Side-chain choices for a minibinder against a cupin domain

An exposed beta strand poses a double chemical problem: its backbone needs hydrogen-bond partners, while the mixed nonpolar and charged side chains around it need compatible neighbors. Here such a site belongs to a cupin type-1 domain-containing protein from Acidobacteriota, and the binder has 67 residues. All structures and binding outcomes below are computed, not measured.

The target, possibly one domain of the protein: MPCGEQASTPPPGATPGGITHDSQTEGYVIVSGSGTLITGGHIVNGTSSAADSAVTKELNGPSCSGLIAGNDVVKRAVKTGDIIIIPAGVPHGWTDITDHVDYLSLRPSDHVLQAGYVHPAISKR

The starting binder: VYFVYFDKKDKPDLEAYAYRLDPGEDEDGPTPLDVEILSIKKISDNTLEAIVDVDGKIYTALVFFRN

Co-folded model of the target and the binder:
């Protein structure tokens, strides 16, 4: 299923391998290695994660994968010991992994993986 | 004003995963690493502390919730 911006000619400099998670904030802790983390912008020519997939239900929640583009994209070299907070809805991806990068992804709330979930305390009308 | 509330008594308020990426890989197919949350405790009304073991290395995470 398409998501994000659709463009027959992607913007110059768009970075492949980007993803957003609609409902999942992540805290990355770099455990080993290094790479360049790309954050921000928006997804171009994206594909939505299947709602019935194990990845959507159990791991990342609803997600959009595609190219990262935009004026507000940040590319930052990260190394062991760095911490990065990626709010829900923020595109992110990787480049310039020379050998490897290992990272811990901390994810608040065990309910974030359910598509359409709204915590009862939030959804008062 | 909306509040985000996490039910910590019967379920974990925090999940942890860890991954390896090799050159040219992205987050569509990373290799999972061994990870265990050793403890989660509420430090204050809006702060959790988690102790996490990633492949034998111990990390402390503080998670803050916004009003």
């Amino acid at each position: 299923m398409p998501c994000g911006e659709q463009a027959s000619t992607p913007p110059p400099g768009a970075t492949p391998g980007g993803i957003t998670h609609d409902s999942q904030t992540e805290g990355y802790v770099i455990v080993s290695g290094s790479g360049t983390l790309i954050t921000g912008g928006h997804i171009v020519n994206g594909t939505s994660s299947a709602a019935d997939s194990a990845v959507t239900k159990e791991l990342n929640g609803p997600s959009c994968s595609g190219l990262i583009a935009g004026n507000d994209v940040v590319k930052r070299a990260v190394k062991t010991g760095d911490i990065i907070i990626i709010p829900a809805g923020v595109p992110h991806g990787w480049t310039d992994i020379t050998d490897h990068v290992d990272y811990l992804s901390l994810r608040p709330s065990d309910h974030v993986l359910q598509a359409g979930y709204v915590h009862p305390a939030i959804s008062k009308r | 004003v909306y509040f985000v509330y996490f039910d910590k008594k019967d379920k974990p308020d925090l999940e942890a995963y860890a991954y390896r990426l090799d050159p040219g890989e992205d987050e569509d197919g990373p290799t999972p690493l061994d990870v265990e949350i050793l403890s989660i405790k509420k430090i204050s009304d809006n702060t959790l502390e988690a102790i996490v073991d990633v492949d034998g290395k111990i990390y402390t995470a503080l998670v803050f919730f916004r009003n």

The binder's second strand pairs with the backbone of target Val101, Tyr103, Ser105 and Arg107. Each step makes one or more swaps in the incumbent, the best binder so far, and is compared with it.

Problem 1. The swaps are p.Tyr2Leu and p.Leu14Thr. Binder Tyr2, in the first strand, has no consistent contact, while Leu14, in the pairing strand, rests on target Leu106. How does the variant rank?

Solution. It ranks worse, and the model cannot place it reliably. Threonine's hydroxyl may suit a leucine neighbor poorly, but losing the tyrosine could matter too.

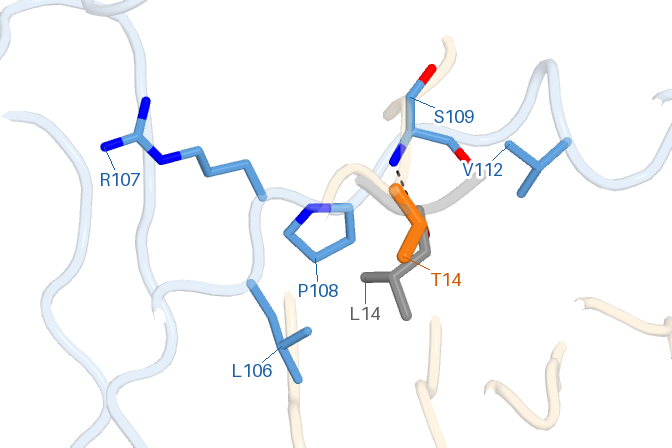
The site of p.Leu14Thr, with the old side chain gray, the new one orange and target residues, including Leu106 and Pro108, blue. Throughout, dashed lines are the polar contacts of just the one model drawn; the text follows the consensus of the predictions, so the two can differ.

Problem 2. Binder Phe3 has no regular partner. Binder Tyr17 lies against target Leu59 and Arg107 and hydrogen-bonds to the backbones of Glu58 and Ser105. What follows from p.Phe3Tyr with p.Tyr17Ala?

Solution. Predicted affinity hardly moves, so the incumbent stays. In a shifted pose, Tyr3 grazes target Ile83 and Ala17 keeps only the backbone bond to target Ser105. The ring at 17 seems dispensable, though new contacts elsewhere may compensate.

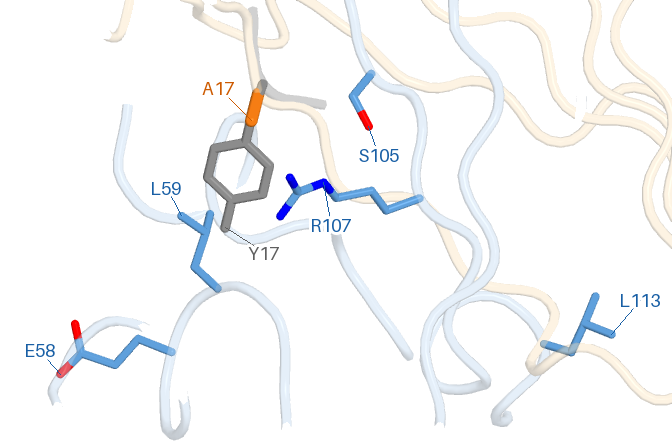
The p.Tyr17Ala swap beside target Glu58, Leu59, Ser105 and Arg107.

Problem 3. This step combines p.Pro23Glu and p.Ala61Ser. Binder Pro23 sits against the target loop of Ile97, Thr98 and Asp99, and fifth-strand Ala61 just reaches target Leu106. Is binding more or less likely?

Solution. Less likely, by the model, which finds no dependable arrangement. Glutamate may be repelled by target Asp99, or serine may be too polar for its surroundings.

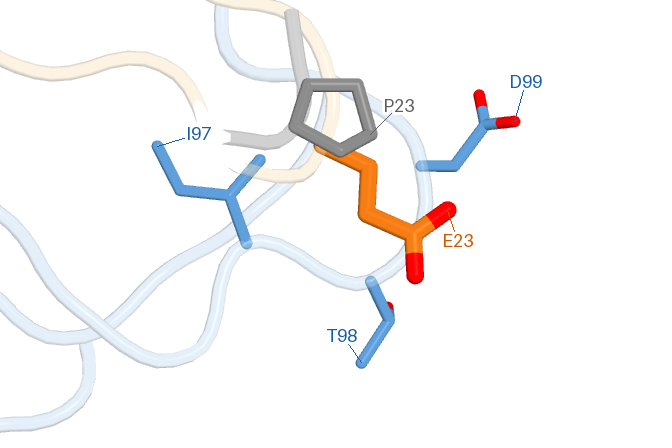
Target Ile97, Thr98 and Asp99 around p.Pro23Glu.

Problem 4. Alone, p.Leu14Ile moves the branch point of the side chain resting on target Leu106. Does it matter?

Solution. Predicted affinity rises, and this becomes the incumbent. Ile14 lightly touches target Leu106, Arg107 and Pro108, and binder Phe65 gains contact with that proline. Isoleucine may help by favoring a strand conformation while, unlike threonine, remaining nonpolar.

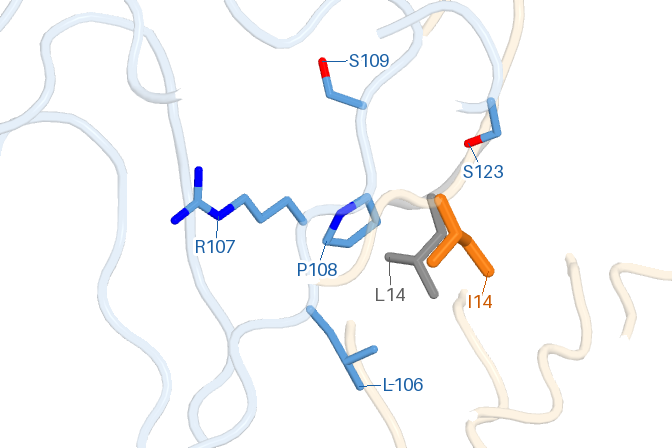
A view of p.Leu14Ile with target Leu106, Arg107 and Pro108.

Problem 5. Binder Val4, in the first strand, lacks a lasting contact, whereas fifth-strand Lys57 leans on target Val31 and hydrogen-bonds to its backbone. What do p.Val4Ile and p.Lys57Met do?

Solution. The rank is about level, and neither is kept. The pose moves, Ile4 reaches target Leu106, and Met57 loses hold of the target. Gain and loss may cancel.

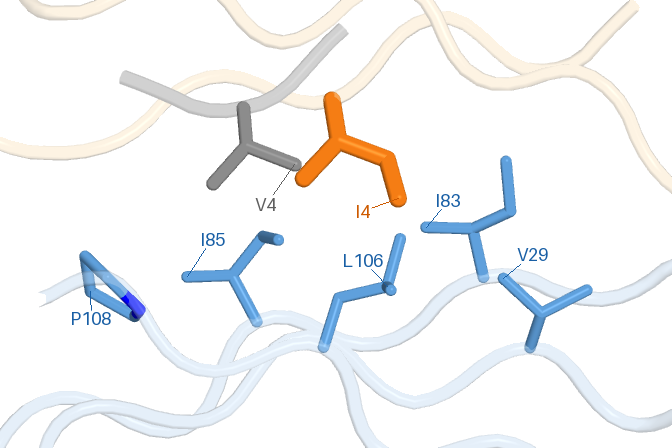
The p.Val4Ile swap near target Val29, Ile83 and Leu106.

Problem 6. With p.Tyr2Gln, a flexible amide replaces a binder ring that has no stable target partner. What is the predicted effect?

Solution. It is predicted to impair binding, leaving the pose uncertain. The incumbent's contacts do not explain this; tyrosine may support the binder's own sheet.

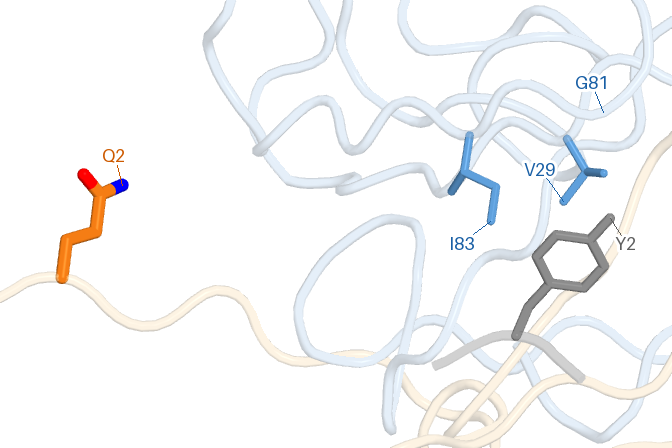
The p.Tyr2Gln variant overlaid on the earlier pose, by target Val29, Gly81 and Ile83.

Problem 7. Binder loop residue Lys9 touches target Asp110. In the pairing strand, Arg20 lies against target His100 and forms a salt bridge with target Asp102. How do p.Lys9Asn and p.Arg20His fare?

Solution. Predicted affinity falls steeply, and no credible complex emerges. Removing positive charge beside two target aspartates is a plausible cause, but neither swap is isolated.

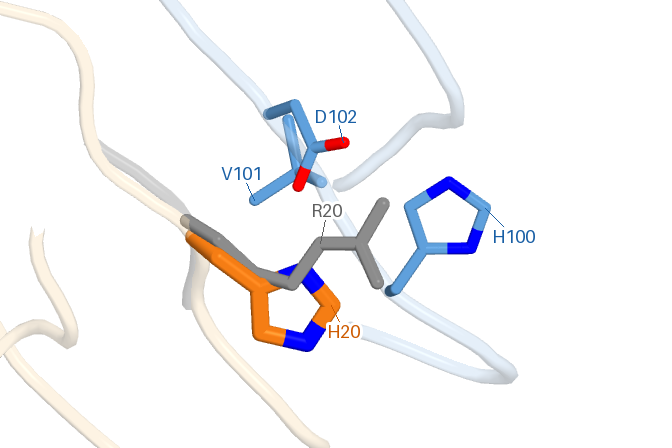
Target His100, Val101 and Asp102 alongside p.Arg20His.

Problem 8. The swap p.Tyr17Glu puts an acid where the binder's ring meets target Leu59 and Arg107. Which way does the ranking go?

Solution. It stays about the same, and tyrosine remains. Glu17 touches both residues and preserves the backbone bond to target Ser105. Together with the alanine variant, this suggests that the backbone matters most here.

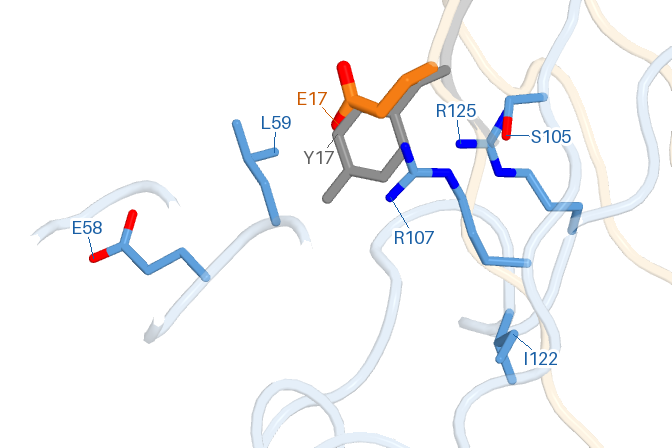
The p.Tyr17Glu swap with target Leu59, Ser105 and Arg107.

Problem 9. First-strand Phe6 of the binder contacts target Thr25 and Pro108, and binder loop residue Asp26 contacts target Gly17. What happens with p.Phe6Tyr and p.Asp26Tyr?

Solution. The design ranks far worse and has no trustworthy pose. The added hydroxyl at 6 might lack a partner, or a ring at 26 might crowd the target loop.

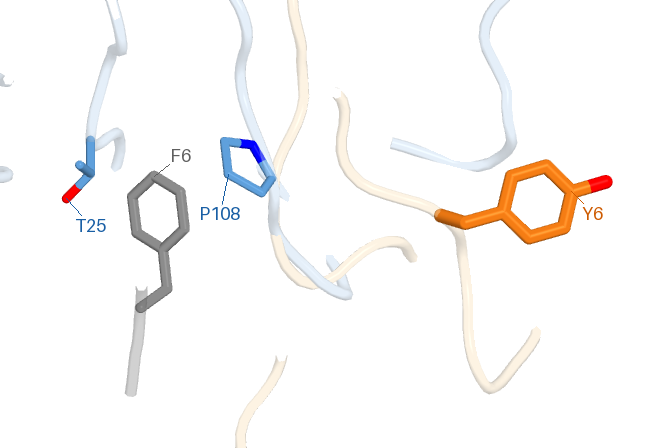
The p.Phe6Tyr variant superimposed on the earlier pose, near target Thr25 and Pro108.

Problem 10. Consider p.Glu15Ala with p.Val54Pro. Binder Glu15 pairs its backbone with target Arg107, and fourth-strand Val54 nestles against target Val31 and Leu104. What does the model expect?

Solution. It finds binding much less likely and cannot settle on a placement. Proline lacks a backbone amide hydrogen and probably disrupts the fourth strand, although losing the glutamate may contribute.

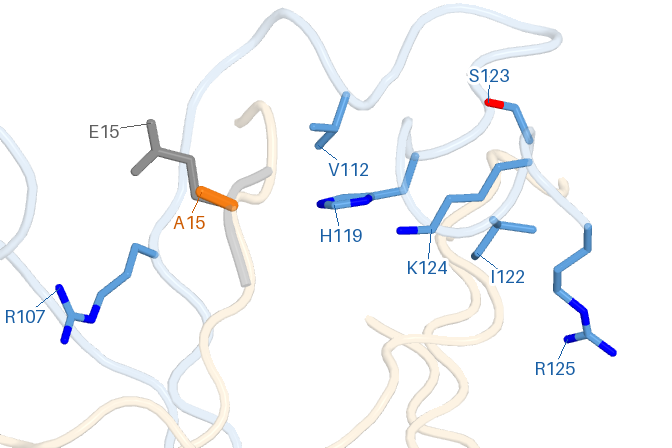
The site of p.Glu15Ala with target Arg107, Val112 and His119.

Problem 11. Now p.Arg20His comes with p.Pro23Leu, altering the binder's contacts with target His100 and Asp102 and with the target loop from Ile97 to Asp99. What results?

Solution. Predicted affinity is roughly unchanged, and the incumbent holds. In an altered pose, His20 hydrogen-bonds to target Asp102, and Leu23 makes a backbone bond with target Asp99. The salt bridge thus appears replaceable: either p.Lys9Asn drives the loss in step 7, or leucine compensates here.

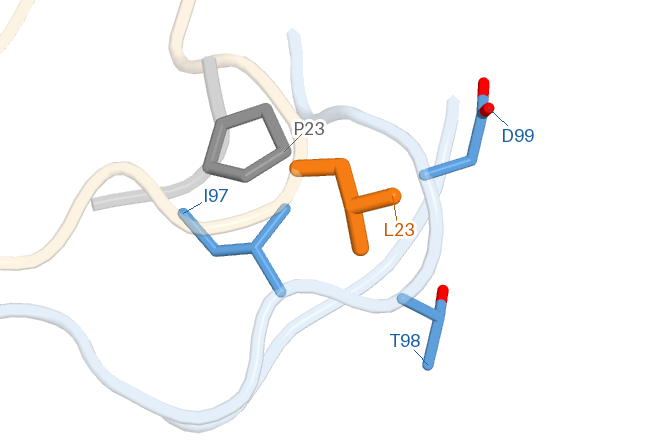
A view of p.Pro23Leu beside target Ile97, Thr98 and Asp99.

Problem 12. Binder Lys8 occupies a loop without persistent target contact. Does reversing its charge through p.Lys8Glu change anything?

Solution. The variant ranks worse, with its position unresolved. No lost contact accounts for this, though added negative charge on an already acidic binder may be unfavorable.

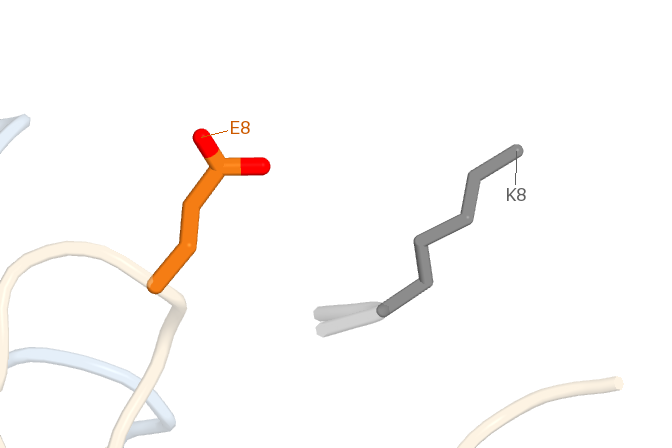
The p.Lys8Glu variant laid over the earlier pose, with no target residue near enough to draw.

Problem 13. The swaps are p.Ala61Phe and p.Asn67Gln. Binder Ala61 skims target Leu106, and terminal Asn67 has no regular partner. How does predicted affinity respond?

Solution. It rises sharply, and both swaps enter the incumbent. Phe61 spreads over target Val29, Leu104 and Leu106, while Gln67 stays unengaged. Among other gains, binder Tyr2 hydrogen-bonds to the backbone of target Gly81. Covering a hydrophobic patch is the likeliest explanation, though phenylalanine is not tested alone.

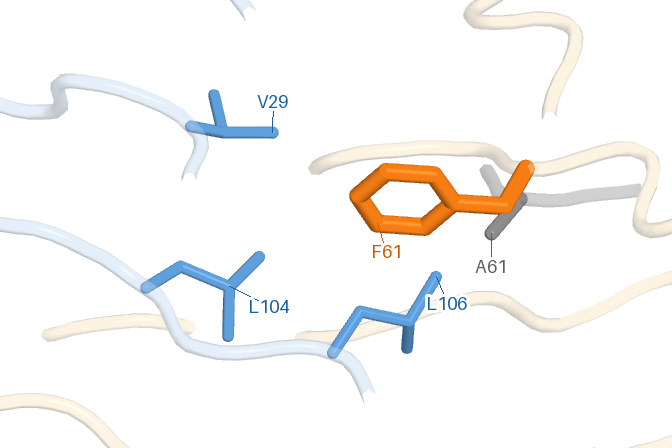
Target Val29, Leu104 and Leu106 around p.Ala61Phe.

Problem 14. Binder loop residue Asp13 shares a backbone bond with target Ser109 and touches target Val112, while pairing-strand Ala18 brushes target Tyr103 and Leu104. What comes of p.Asp13Thr and p.Ala18Asn?

Solution. They are predicted to impair binding greatly. The binder shifts, Thr13 loses the backbone bond, and Asn18 only grazes target Val31, Tyr103 and Leu104. Frayed pairing or an amide among nonpolar neighbors could be responsible.

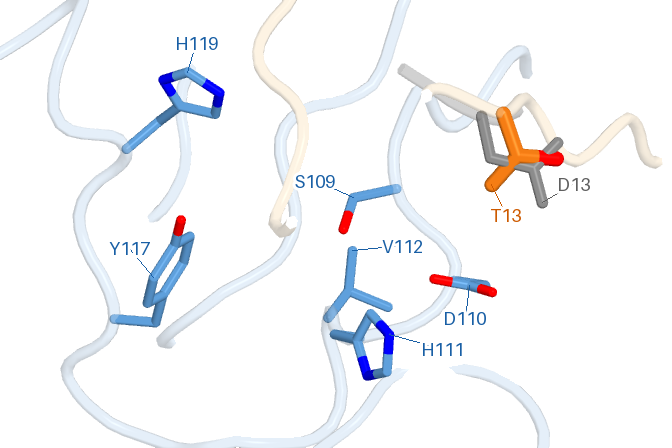
The p.Asp13Thr swap near target Ser109, Asp110 and Val112.

Problem 15. In the binder's pairing strand, Ala16 lightly meets target Leu104, Ser105 and Leu106, and Tyr19 engages target Tyr103 through both packing and a backbone bond. Where do p.Ala16Arg and p.Tyr19Met rank?

Solution. Far worse, with no convincing docked structure. A long, charged arginine probably fits badly beside two leucines, and methionine may not reproduce the aromatic contact.

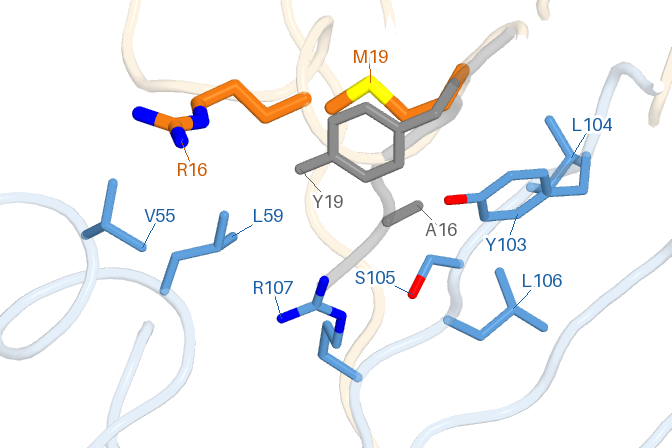
Both p.Ala16Arg and p.Tyr19Met along target Tyr103 to Arg107.

Problem 16. Two binder loop acids change in p.Asp22Arg and p.Asp26Asn. Asp22 skirts target Ile97, Asp99 and His100, and Asp26 rests on target Gly17. What is the forecast?

Solution. The pair is predicted to improve binding and is carried forward. Both new residues keep the old contacts, so these do not explain the gain. Less negative charge near target Asp99 may help, but the swaps cannot be credited separately.

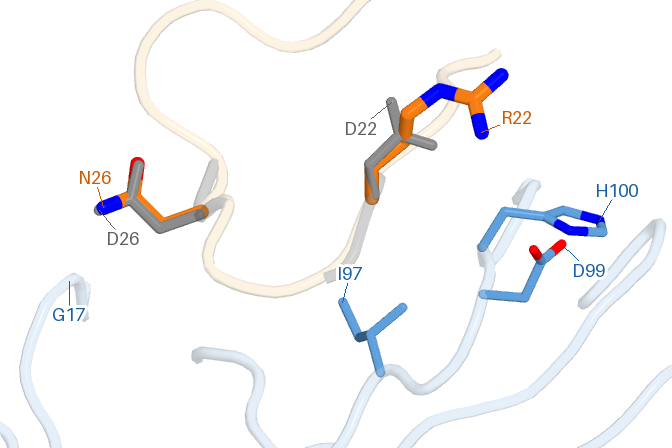
The p.Asp22Arg and p.Asp26Asn swaps with target Gly17, Ile97, Asp99 and His100.

Problem 17. Binder Asp10, another loop acid, has no sustained target contact. How does p.Asp10Leu fare?

Solution. Predicted affinity falls. Leu10 finds no partner either. Binder Val4 and Phe6 gain some contacts, but others disappear, including the bond from Tyr2 to target Gly81. Aspartate may help shape this loop, and removing negative charge is evidently not sufficient.

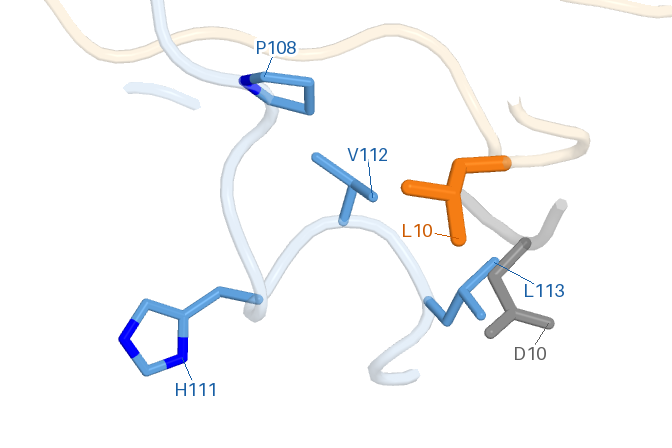
The site of p.Asp10Leu with target Pro108, His111 and Val112.

Problem 18. This step joins p.Ala16Tyr to p.Glu25Ala. Binder Ala16 is in slight contact with target Leu104 through Leu106, as is loop residue Glu25 with target Ile97. Does binding become more likely?

Solution. By the model, it becomes far less likely. Tyr16 presses on target Leu106, Ala25 has no stable contact, and first-strand contacts rearrange. As with arginine, bulk at 16 may disturb the fit, although both variants carry a second swap.

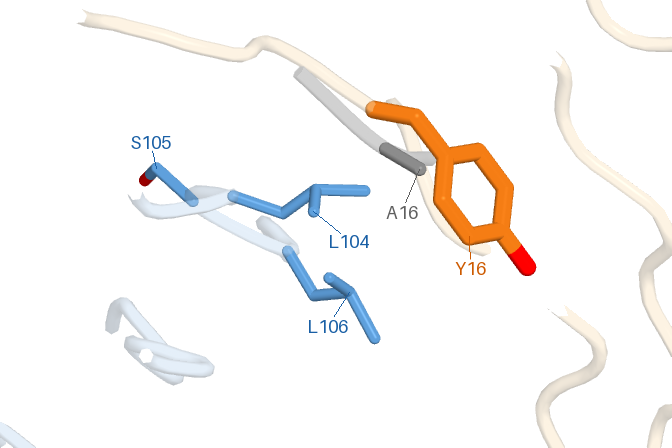
Target Leu104, Ser105 and Leu106 beside p.Ala16Tyr.

Problem 19. Binder Phe6 now contacts target Thr25, Leu106, Arg107 and Pro108, while binder Arg22 brushes target Ile97, Asp99 and His100. What do p.Phe6Met and p.Arg22Met bring?

Solution. They bring a large fall in predicted affinity. Met6 retains only target Pro108, whereas Met22 keeps the same light contacts. Lost aromatic packing is a reasonable inference, with lost positive charge another candidate.

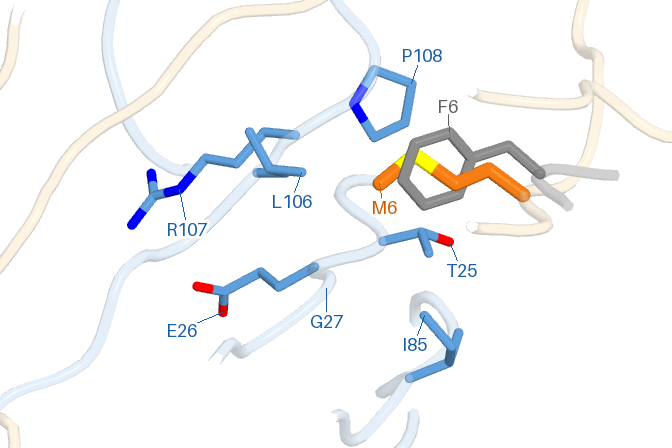
The p.Phe6Met swap among target Thr25, Leu106, Arg107 and Pro108.

The best design comes from step 16 and ranks far better than the start. It carries p.Leu14Ile, p.Asp22Arg, p.Asp26Asn, p.Ala61Phe and p.Asn67Gln.

Its sequence: VYFVYFDKKDKPDIEAYAYRLRPGENEDGPTPLDVEILSIKKISDNTLEAIVDVDGKIYTFLVFFRQ

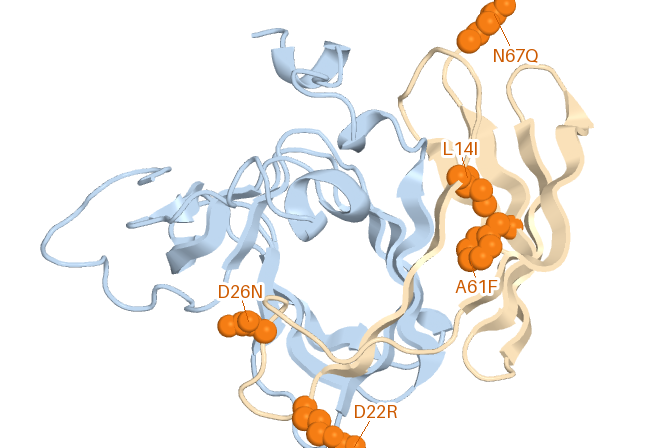
The final complex, with the target pale blue, the binder pale orange and side chains that differ from the start as orange spheres.

For this target, the predictions favor continuous backbone pairing from binder positions 13, 15, 17, 19 and 21 to target Ser109, Arg107, Ser105, Tyr103 and Val101. Beside it they favor hydrophobic cover: isoleucine at 14 and phenylalanine at 6 and 61 around target Leu106, with Val54 and Tyr59 over target Val31. Binder Leu21 against target Trp94, and binder Glu27 hydrogen-bonded to target Tyr28, His92, Trp94 and Tyr103, also form part of the modelled interface, though neither is varied.

The predictions also favor keeping binder Tyr2, Lys8, Asp10 and probably Lys9, and making the loop at 22 and 26 less acidic. Position 17 tolerates quite different side chains, while 16 and 18 appear to prefer small, nonpolar ones. Judging from paired swaps, the things to avoid are bulk at 16, proline in the fourth strand, an acid facing target Asp99 and polar groups on the target's hydrophobic patch.